Designing a minibinder against a VapC family toxin

A tryptophan stood at one end of the target site, the only aromatic residue in a helical patch of aliphatic side chains with polar and charged neighbors. The target was a type II toxin-antitoxin system VapC family toxin from a Planctomycetota bacterium. All structures and binding effects described here were predicted by computation, and none was measured.

Target sequence: MKLYIETSVPNMLYADDAPEKRRVTEVFFEWLDVCAHELFVSAVVAEEIGRAGEPKRTRMRRALEGVRVRTLSMTAQARQIARVYVEAGIVPVRYRNDAAHVAVAVWHRMDVVVSWNMEHLVKVSRIERFNQVNAVLGLPPIRIHTPEEVIDL

Starting binder: MVFVEVFNEIKDKPDIESQADLKALAREKIDELAKKAKSEEAKKYYARQLRALLLILEFLADQKNQ

Computed backbone of the complex, before any changes:
């Protein structure tokens, strides 16, 4: 499968307020090292990491350098798709980066978005709306799962 | 979502010759549904539905030209 790793995943490695999710995420990164899947991030992920404070920014970059990820570009088409998601009301405009993650993943034909963002991404009603719009745009459906769920796929 | 229903209604119309006519029809259909909007929230909802539909039509037109 083609797995898109959204920024909340490397961020969770350094979350002091969620030790159980942090441990799951550590196991997930060990699994990524040996899995047969193709691994991706995007310019959106790189931008979000770049805005983090130190030492978290350097730590997240090192974690991603430790796995064989490729970086997807933010194309004009992905930006158009993200605008549709926001205008459709799938996510609030202040969370437009969450729409951008899904748009990049869908445009580049990712199989799964891997995320801890349960508020806007890993939520059944949101996933259904994303895929309703994807169908109207003539695009394939996307799956969105937590790191723990992905290991069990 | 109202824009999905309107899109499905207009996408198969045989007499639509231009992108401008398609967008005008989309606006006409959404505006007709919006006539019964009484609250500012309902009016904003239909305005967003129209913007979403117009963006969809623009995206699909751009794909046909590539």
């Amino acid at each position: 499968m083609k797995l898109y790793i959204e920024t909340s995943v490397p961020n969770m490695l350094y979350a002091d307020d969620a030790p159980e999710k942090r441990r799951v995420t550590e196991v997930f990164f060990e699994w990524l090292d040996v899995c047969a899947h193709e691994l991706f991030v995007s310019a959106v992920v790189a931008e979000e990491i770049g805005r983090a404070g130190e030492p978290k920014r350097t730590r997240m970059r090192r974690a991603l350098e430790g796995v064989r990820v490729r970086t997807l570009s933010m194309t004009a088409q992905a930006r158009q798709i993200a605008r549709v998601y926001v205008e459709a009301g799938i996510v609030p405009v202040r969370y437009r980066n969450d729409a951008a993650h899904v748009a990049v993943a869908v445009w580049h034909r990712m199989d799964v978005v891997v995320s801890w963002n349960m508020e806007h991404l890993v939520k059944v009603s949101r996933i259904e709306r994303f895929n309703q719009v994807n169908a109207v745009l003539g695009l394939p459906p996307i799956r969105i799962h937590t790191p723990e769920e992905v290991i069990d796929l | 979502m109202v824009f999905v229903e309107v899109f499905n209604e207009i996408k198969d119309k045989p007499d639509i010759e231009s992108q401008a006519d398609l967008k005008a029809l989309a606006r006409e259909k959404i505006d007709e549904l919006a006539k019964k909007a009484k609250s500012e929230e309902a009016k904003k909802y239909y305005a967003r539905q129209l913007r979403a539909l117009l963006l969809i039509l623009e995206f699909l037109a751009d794909q046909k030209n590539q």

The binder had 66 residues, and every residue named here with a higher number belonged to the target. Its third helix supplied most of the interface. Binder Phe59 lay among target Gln77, Gln80, Ile81, Trp107 and Leu137. Nearby, binder Leu55, Ile56 and Leu60 covered the surface around target Val84 and Leu137, while Arg51 formed a salt bridge with target Glu87. The first helix added Phe3, Val4 and Phe7 along target Ala88, Val133 and Val136.

Each design was made from, and compared with, the best design so far, called the reference. Initially this was the starting binder.

With F7D/R51H/Q63R, the modelled interface deteriorated sharply. Asp7 kept little of the packing of Phe7 on target Val136, and His51 replaced the salt bridge to Glu87 with a hydrogen bond. Gln63 had rested on target Trp107, whereas Arg63 came close to target Arg109, where like charges probably repelled.

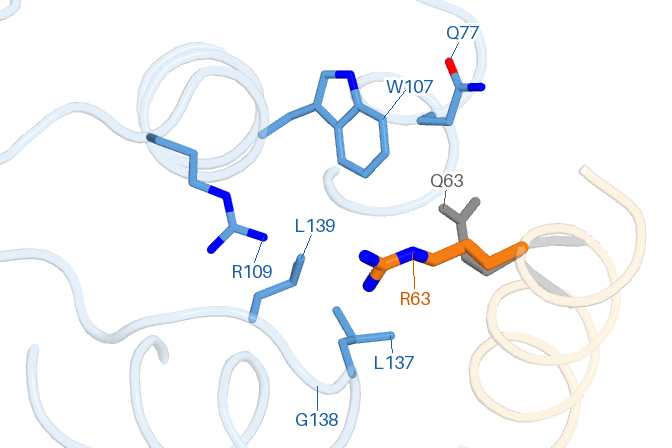
Q63R, with the old side chain in gray and the new in orange, beside target Trp107, Arg109 and Leu137 in blue. The close-ups each come from a single predicted structure, whose polar contacts are dashed; the description keeps to bonds found in a majority of the models.

The calculation strongly disfavored F3Y/F7L/F59H. Leu7 still covered target Val136, but Tyr3 lost Val133. His59 gained a hydrogen bond to target Gln80 while losing Gln77 and Trp107, and binder Asp62 gave up its own bond to Gln80. A smaller, polar ring seemed a poor match for this largely nonpolar hollow.

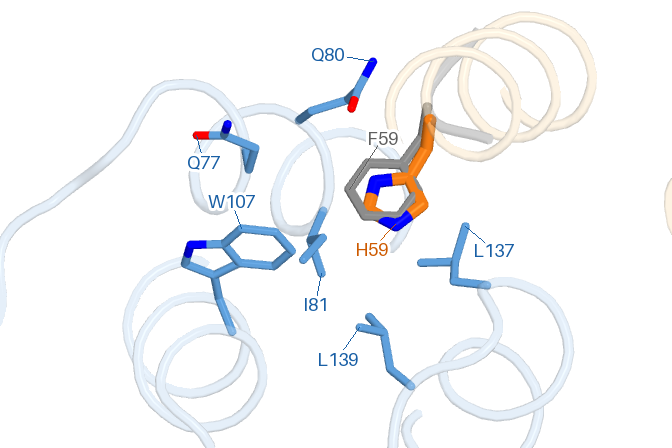
F59H among target Gln77, Gln80, Ile81, Trp107 and Leu137.

M1L/D15S was disfavored. Met1 had packed against target Gln132, whereas the branched leucine only grazed that residue and its neighbors. Position 15 had no lasting target contact in either form, although an effect on the binder's own helix could not be excluded.

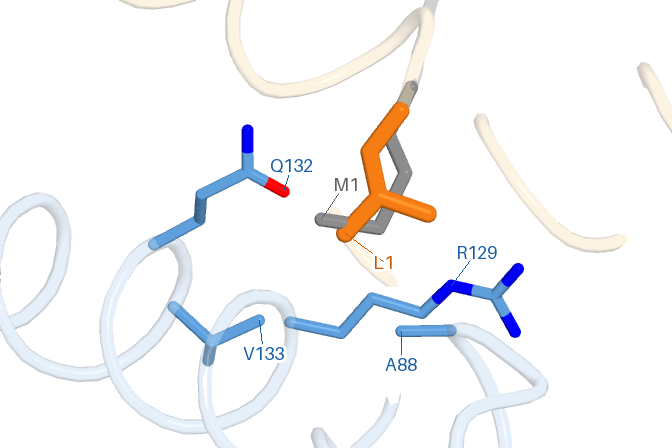
M1L near target Ala88, Arg129, Gln132 and Val133.

The modelled interface deteriorated with F3W/Q63D/Q66G. The larger Trp3 reached target Val136, but binder Val4 and Ile56 lost their packing there, suggesting that the indole displaced its neighbors. Asp63 left target Trp107, and Gly66 gave up a faint contact with Gln77.

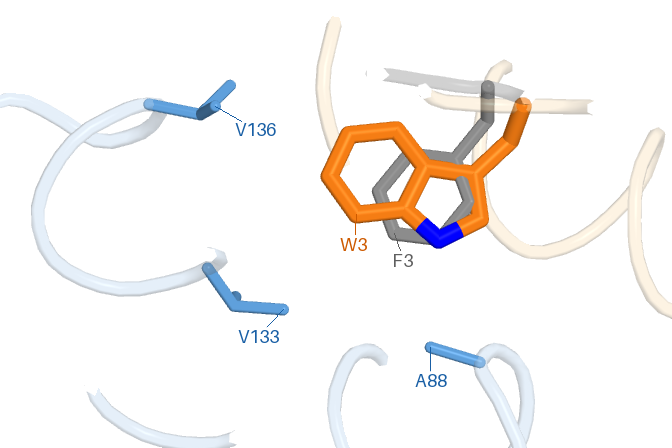
F3W beside target Ala88, Val133 and Val136.

F7L/A52I/Q66H was disfavored by the calculation. Leu7 retained target Val136, and His66 made no steady contact. Ile52 added target Ala88 to the Glu87 contact that alanine had made, but binder Phe3 lost both Ala88 and Val133. The two side chains may have competed for space.

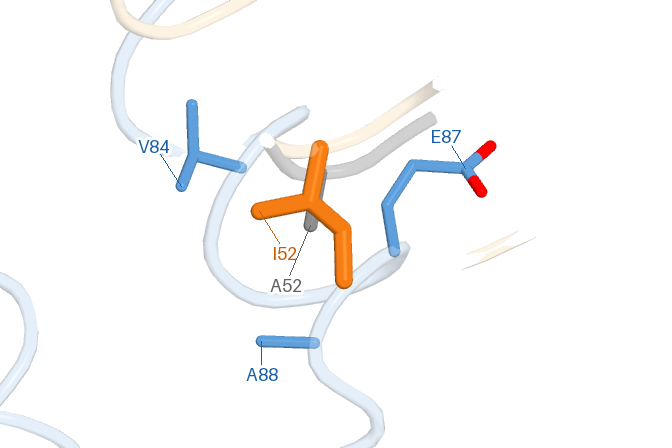
A52I beside target Val84, Glu87 and Ala88.

R48Q/A52G/I56N was heavily disfavored. The binder could not be placed reliably, so its new contacts were unknown. Asparagine put a polar amide where Ile56 had met target Val84, Val136 and Leu137, and glycine tends to destabilize helices. Either could have contributed.

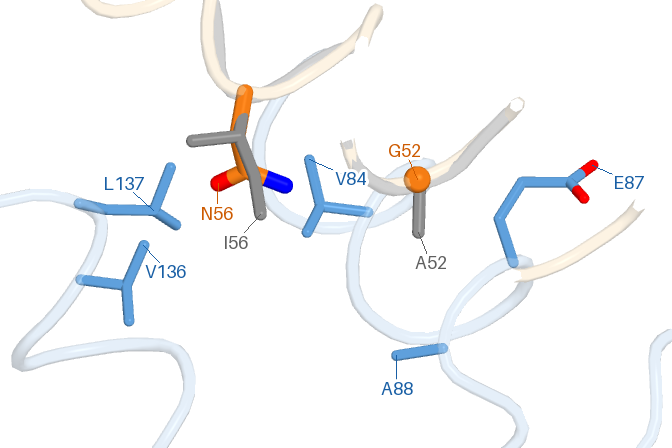
I56N and A52G laid onto the reference pose, with target Val84, Glu87, Val136 and Leu137.

A large deterioration of the modelled interface followed I56M/F59I/Q63H. Met56 lost target Val84, Ile59 retained only Gln80 and Leu137, and His63 merely brushed Trp107. The target tryptophan was thus left almost uncovered, plausibly in part because isoleucine lacked the reach of a phenyl ring.

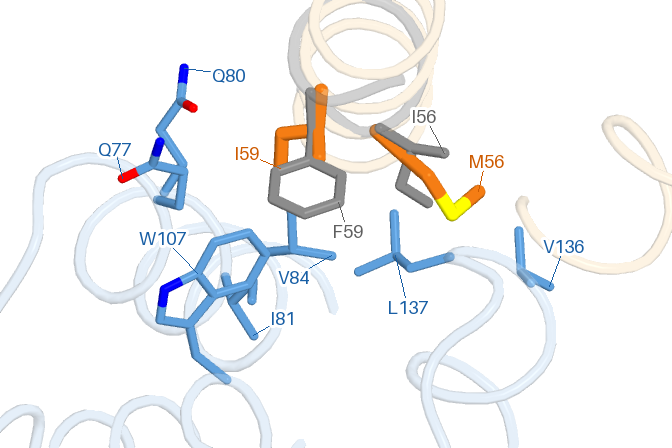
F59I and I56M with target Gln80, Val84, Trp107 and Leu137.

The calculation disfavored M1A/R51Y/Q63L. Leu63 preserved the contact with target Trp107, but Ala1 no longer reached Gln132. Tyr51 still lay against target Glu87 and hydrogen-bonded to Arg83, which apparently did not make up for the lost salt bridge and methionine packing.

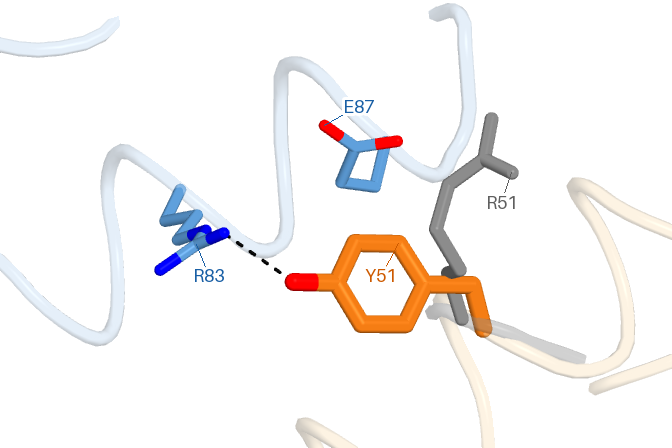
R51Y with target Arg83 and Glu87.

Under F3M/F7L/A52Y, the modelled interface deteriorated greatly. Tyr52 spread over target Val84, Glu87 and Ala88, yet binder positions 1, 3, 4 and 7 all lost their packing. As with Ile52, bulk here appeared to push the first helix away from the target.

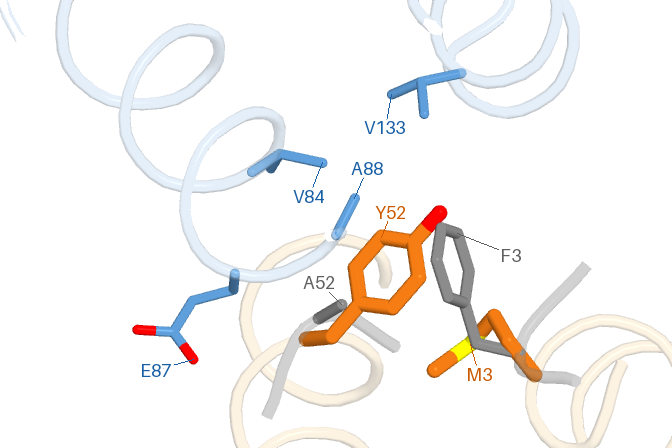
A52Y and F3M near target Val84, Glu87, Ala88 and Val133.

F7I/R51N/L55I left the modelled interface about as good as before, and the reference was kept. Ile7 still covered target Val136, Asn51 hydrogen-bonded to Glu87, and Ile55 traded Glu87 for Gln80 while keeping Arg83 and Val84. In this combination, at least, the salt bridge was dispensable.

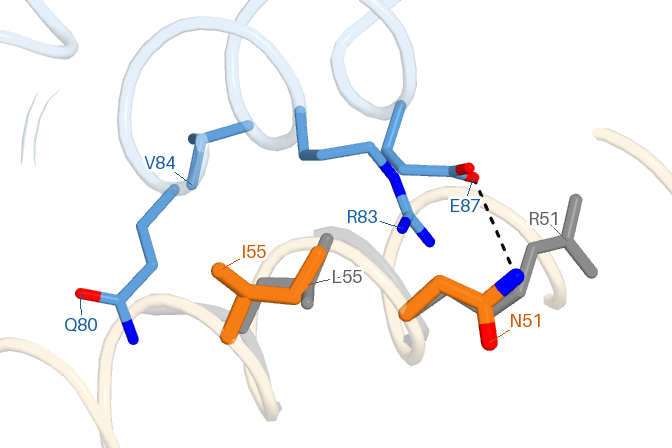
L55I and R51N along target Gln80, Arg83, Val84 and Glu87.

L55K/I56L/L60F was strongly disfavored. Lys55 lost the leucine's contacts with target Val84 and Glu87 and brought a positive charge next to Arg83, a likely source of repulsion. Leu56 also lost target Val84, while Phe60 simply maintained the contact with Leu137.

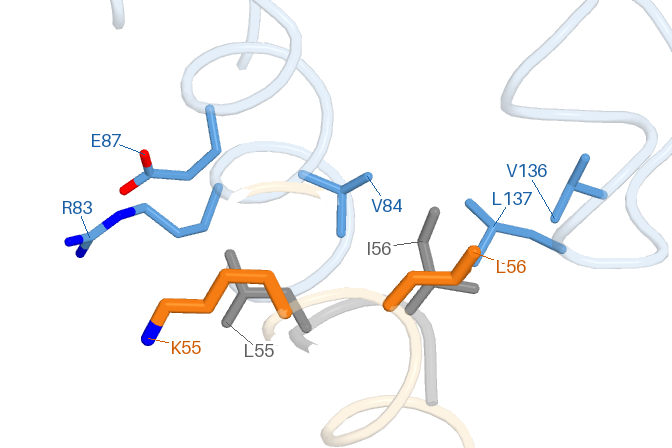
I56L and L55K with target Arg83, Val84, Val136 and Leu137.

I56L/L60F/Q63W made the modelled interface deteriorate steeply. Trp63 extended from target Trp107 to Ile81 and Leu139, but binder Phe59 shifted from Gln77 and Ile81 toward Val84. Leu56 lost target Val84, and Phe60 lost Leu137. Large rings placed so close together may have crowded one another.

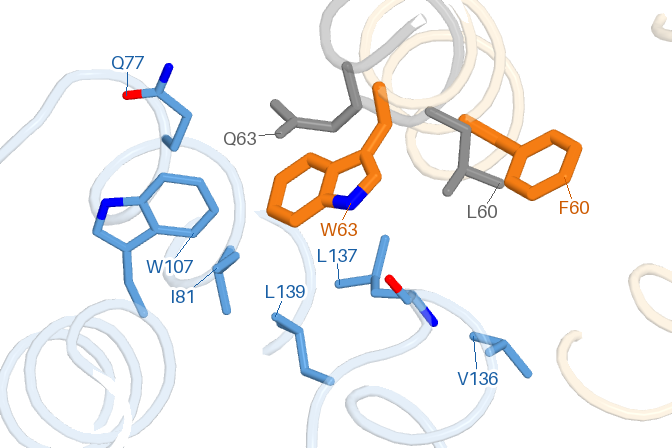
Q63W and L60F near target Ile81, Trp107, Leu137 and Leu139.

The calculation heavily disfavored R48F/R51F/F59A and found no trustworthy placement for the binder. Alanine removed the ring that had spanned target Ile81, Trp107 and Leu137, and the phenylalanines removed positive charge near Glu87. Both were plausible causes, but no new contacts were available to check them.

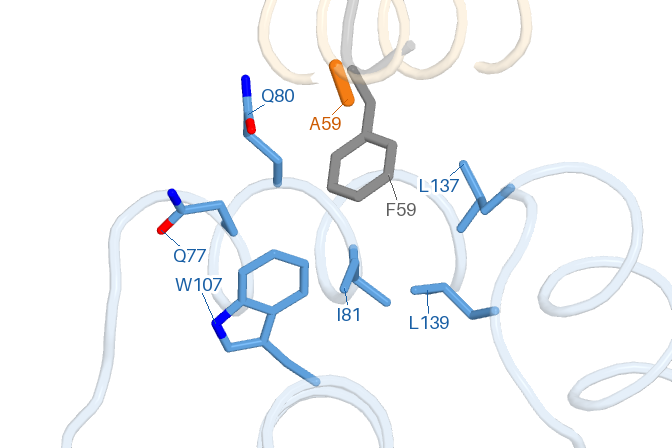
F59A laid onto the reference pose, among target Gln80, Ile81, Trp107 and Leu137.

With F3M/L33K, the modelled interface improved, and this design became the reference. Met3 only skimmed target Ala88 and Val133, where Phe3 had packed, and position 33 remained outside the interface. Meanwhile binder Met1 reached Val133, Ala52 settled against Ala88, and Gln49 hydrogen-bonded to the Ala88 backbone. Removing the ring may have let these neighbors approach, an opportunity that Tyr52 perhaps blocked in the earlier Met3 design. Neither edit was tested alone.

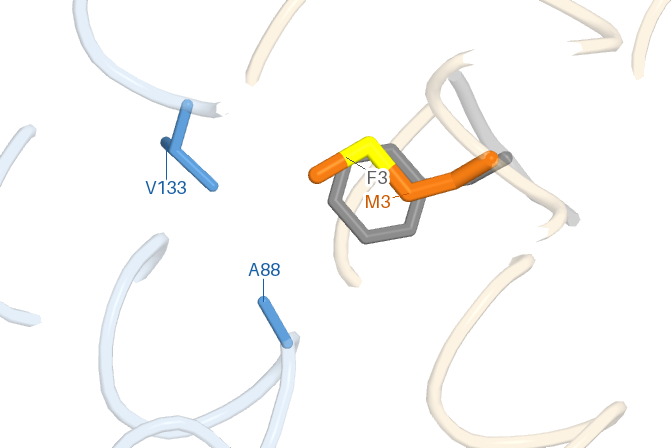
F3M beside target Ala88 and Val133.

V4G/R48L/L55I was strongly disfavored against this new reference. Gly4 lost most of the valine's contact with target Val136, and Leu48 could not supply the hydrogen bond that Arg48 now made to the backbone of target Val86. Ile55 kept the leucine's partners and had been tolerated before, so the other edits were the likelier causes.

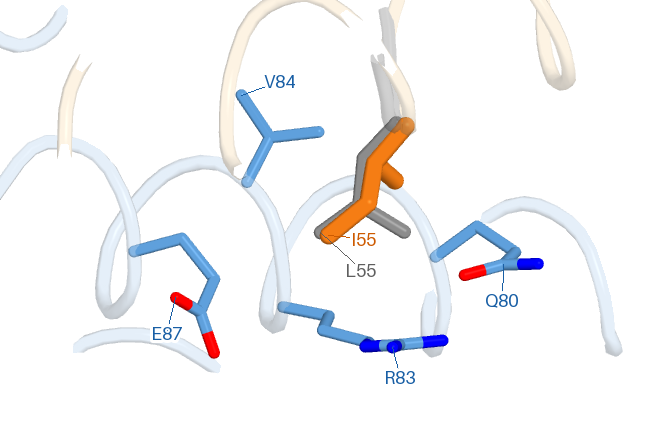
L55I against target Gln80, Arg83, Val84 and Glu87.

The modelled interface deteriorated severely with V4F/F59L/Q63A. Phe4 added target Gln132 and Val133, but binder Met1 lost those same partners. Leu59 fell short of target Gln77 and Trp107, and Ala63 made no steady contact, again suggesting a cost to uncovering the tryptophan.

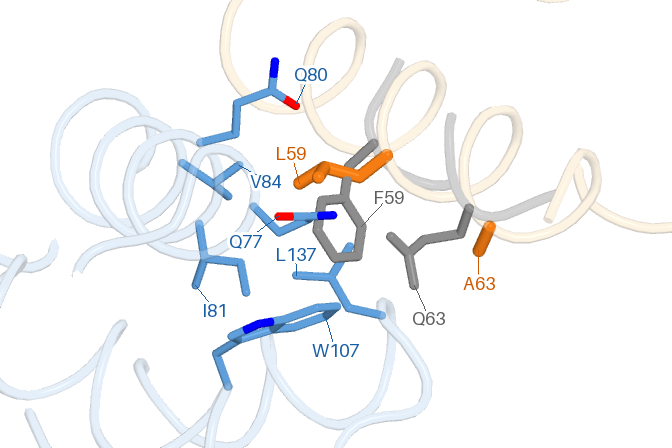
F59L and Q63A with target Gln77, Ile81, Trp107 and Leu137.

L55Q/F59Y/Q63N was disfavored. The polar Gln55 scarcely touched target Arg83 and Val84, and Asn63 only grazed Trp107. Tyr59 retained target Gln80, Ile81 and Leu137 but lost Gln77 and Trp107, perhaps because accommodating its hydroxyl shifted the ring.

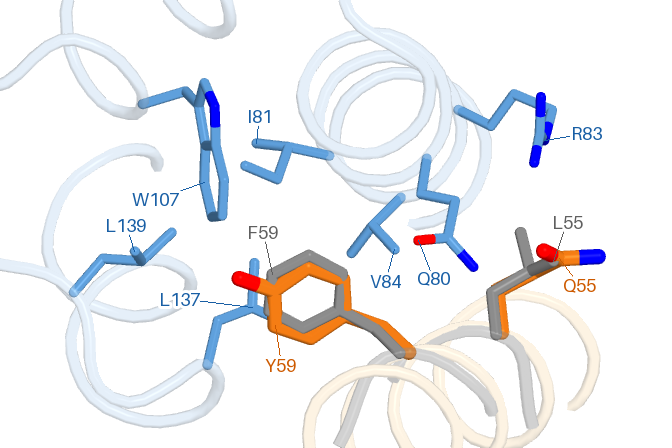
F59Y and L55Q with target Gln80, Ile81, Arg83, Val84 and Trp107.

The calculation favored F7G/K44E/I56A, which became the reference. Gly7 and Ala56 kept only faint contacts with the target patch around Val136, and position 44 had no steady contact before or after. Binder Val4 gained target Gln132 and Val133, while Leu55 lost Val84. Smaller side chains may have let the helices settle differently, but the contacts did not clearly explain the gain.

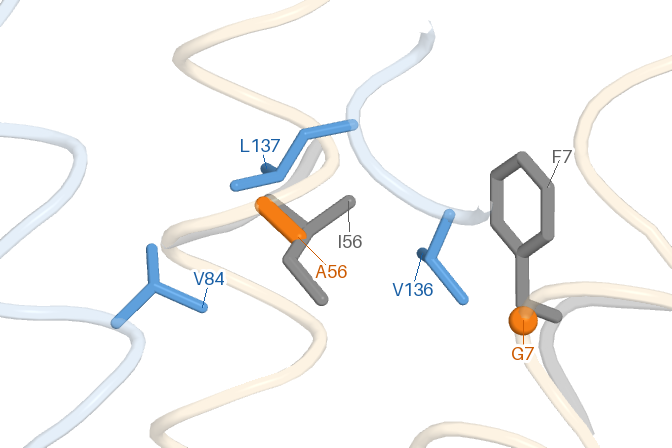
I56A and F7G near target Val84, Val136 and Leu137.

M3L/G7F/P14L improved the modelled interface and was carried forward. Leu3 packed against target Ala88, which Met3 had only brushed, and the restored Phe7 covered Val136 again, although binder Lys11 lost a hydrogen bond to the target backbone at Ala135. Leu14 made no lasting target contact, but replacing proline may have steadied the first helix. The contributions could not be separated.

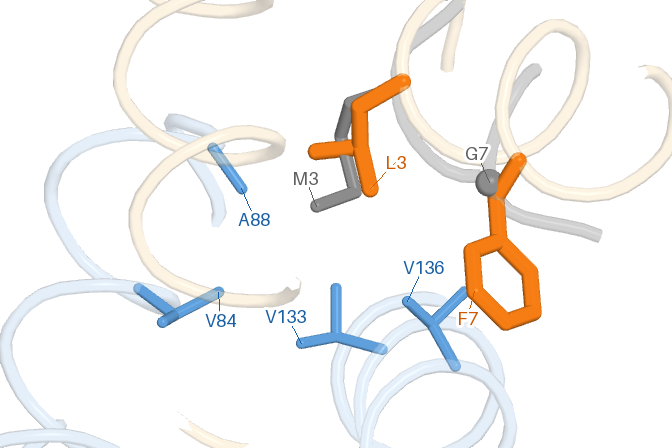
M3L and G7F with target Val84, Ala88, Val133 and Val136.

This design was the best overall, with a confidently predicted interface that the calculation strongly favored over the start. Its net edits were F3L/P14L/L33K/K44E/I56A.

Final binder: MVLVEVFNEIKDKLDIESQADLKALAREKIDEKAKKAKSEEAKEYYARQLRALLLALEFLADQKNQ

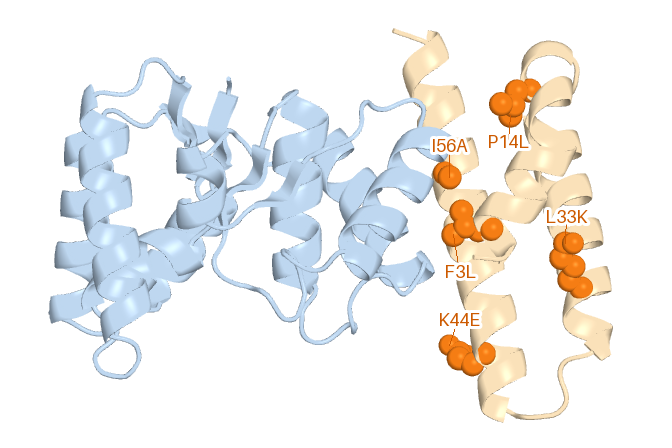
The final complex, with the target in pale blue, the binder in pale orange and side chains that differ from the start as orange spheres.

Against this target, the predictions favored a phenylalanine at binder position 59, seated among target Ile81, Trp107 and Leu137. Every design that replaced it was disfavored, though each carried other edits too. Around it, they favored an aliphatic residue at 55, leucine at 60 and alanine at 52. Alanine sufficed at 56, where designs with leucine, methionine or asparagine fared poorly. Near the binder's amino terminus, the preferred set was Met1, a medium-sized nonpolar residue at 3, and Val4 and Phe7 over target Val136.

At the polar edge, the favored model paired binder Arg48 and Gln49 with the target backbone at Val86 and Ala88, and Asp62 with target Gln80. Arg51 met target Glu87, although asparagine was tolerated there in one combination. The predictions argued against positive charge at binder positions 55 and 63, close to target Arg83 and Arg109, and against added bulk at 52 or around Phe59, where new contacts tended to come at a neighbor's expense.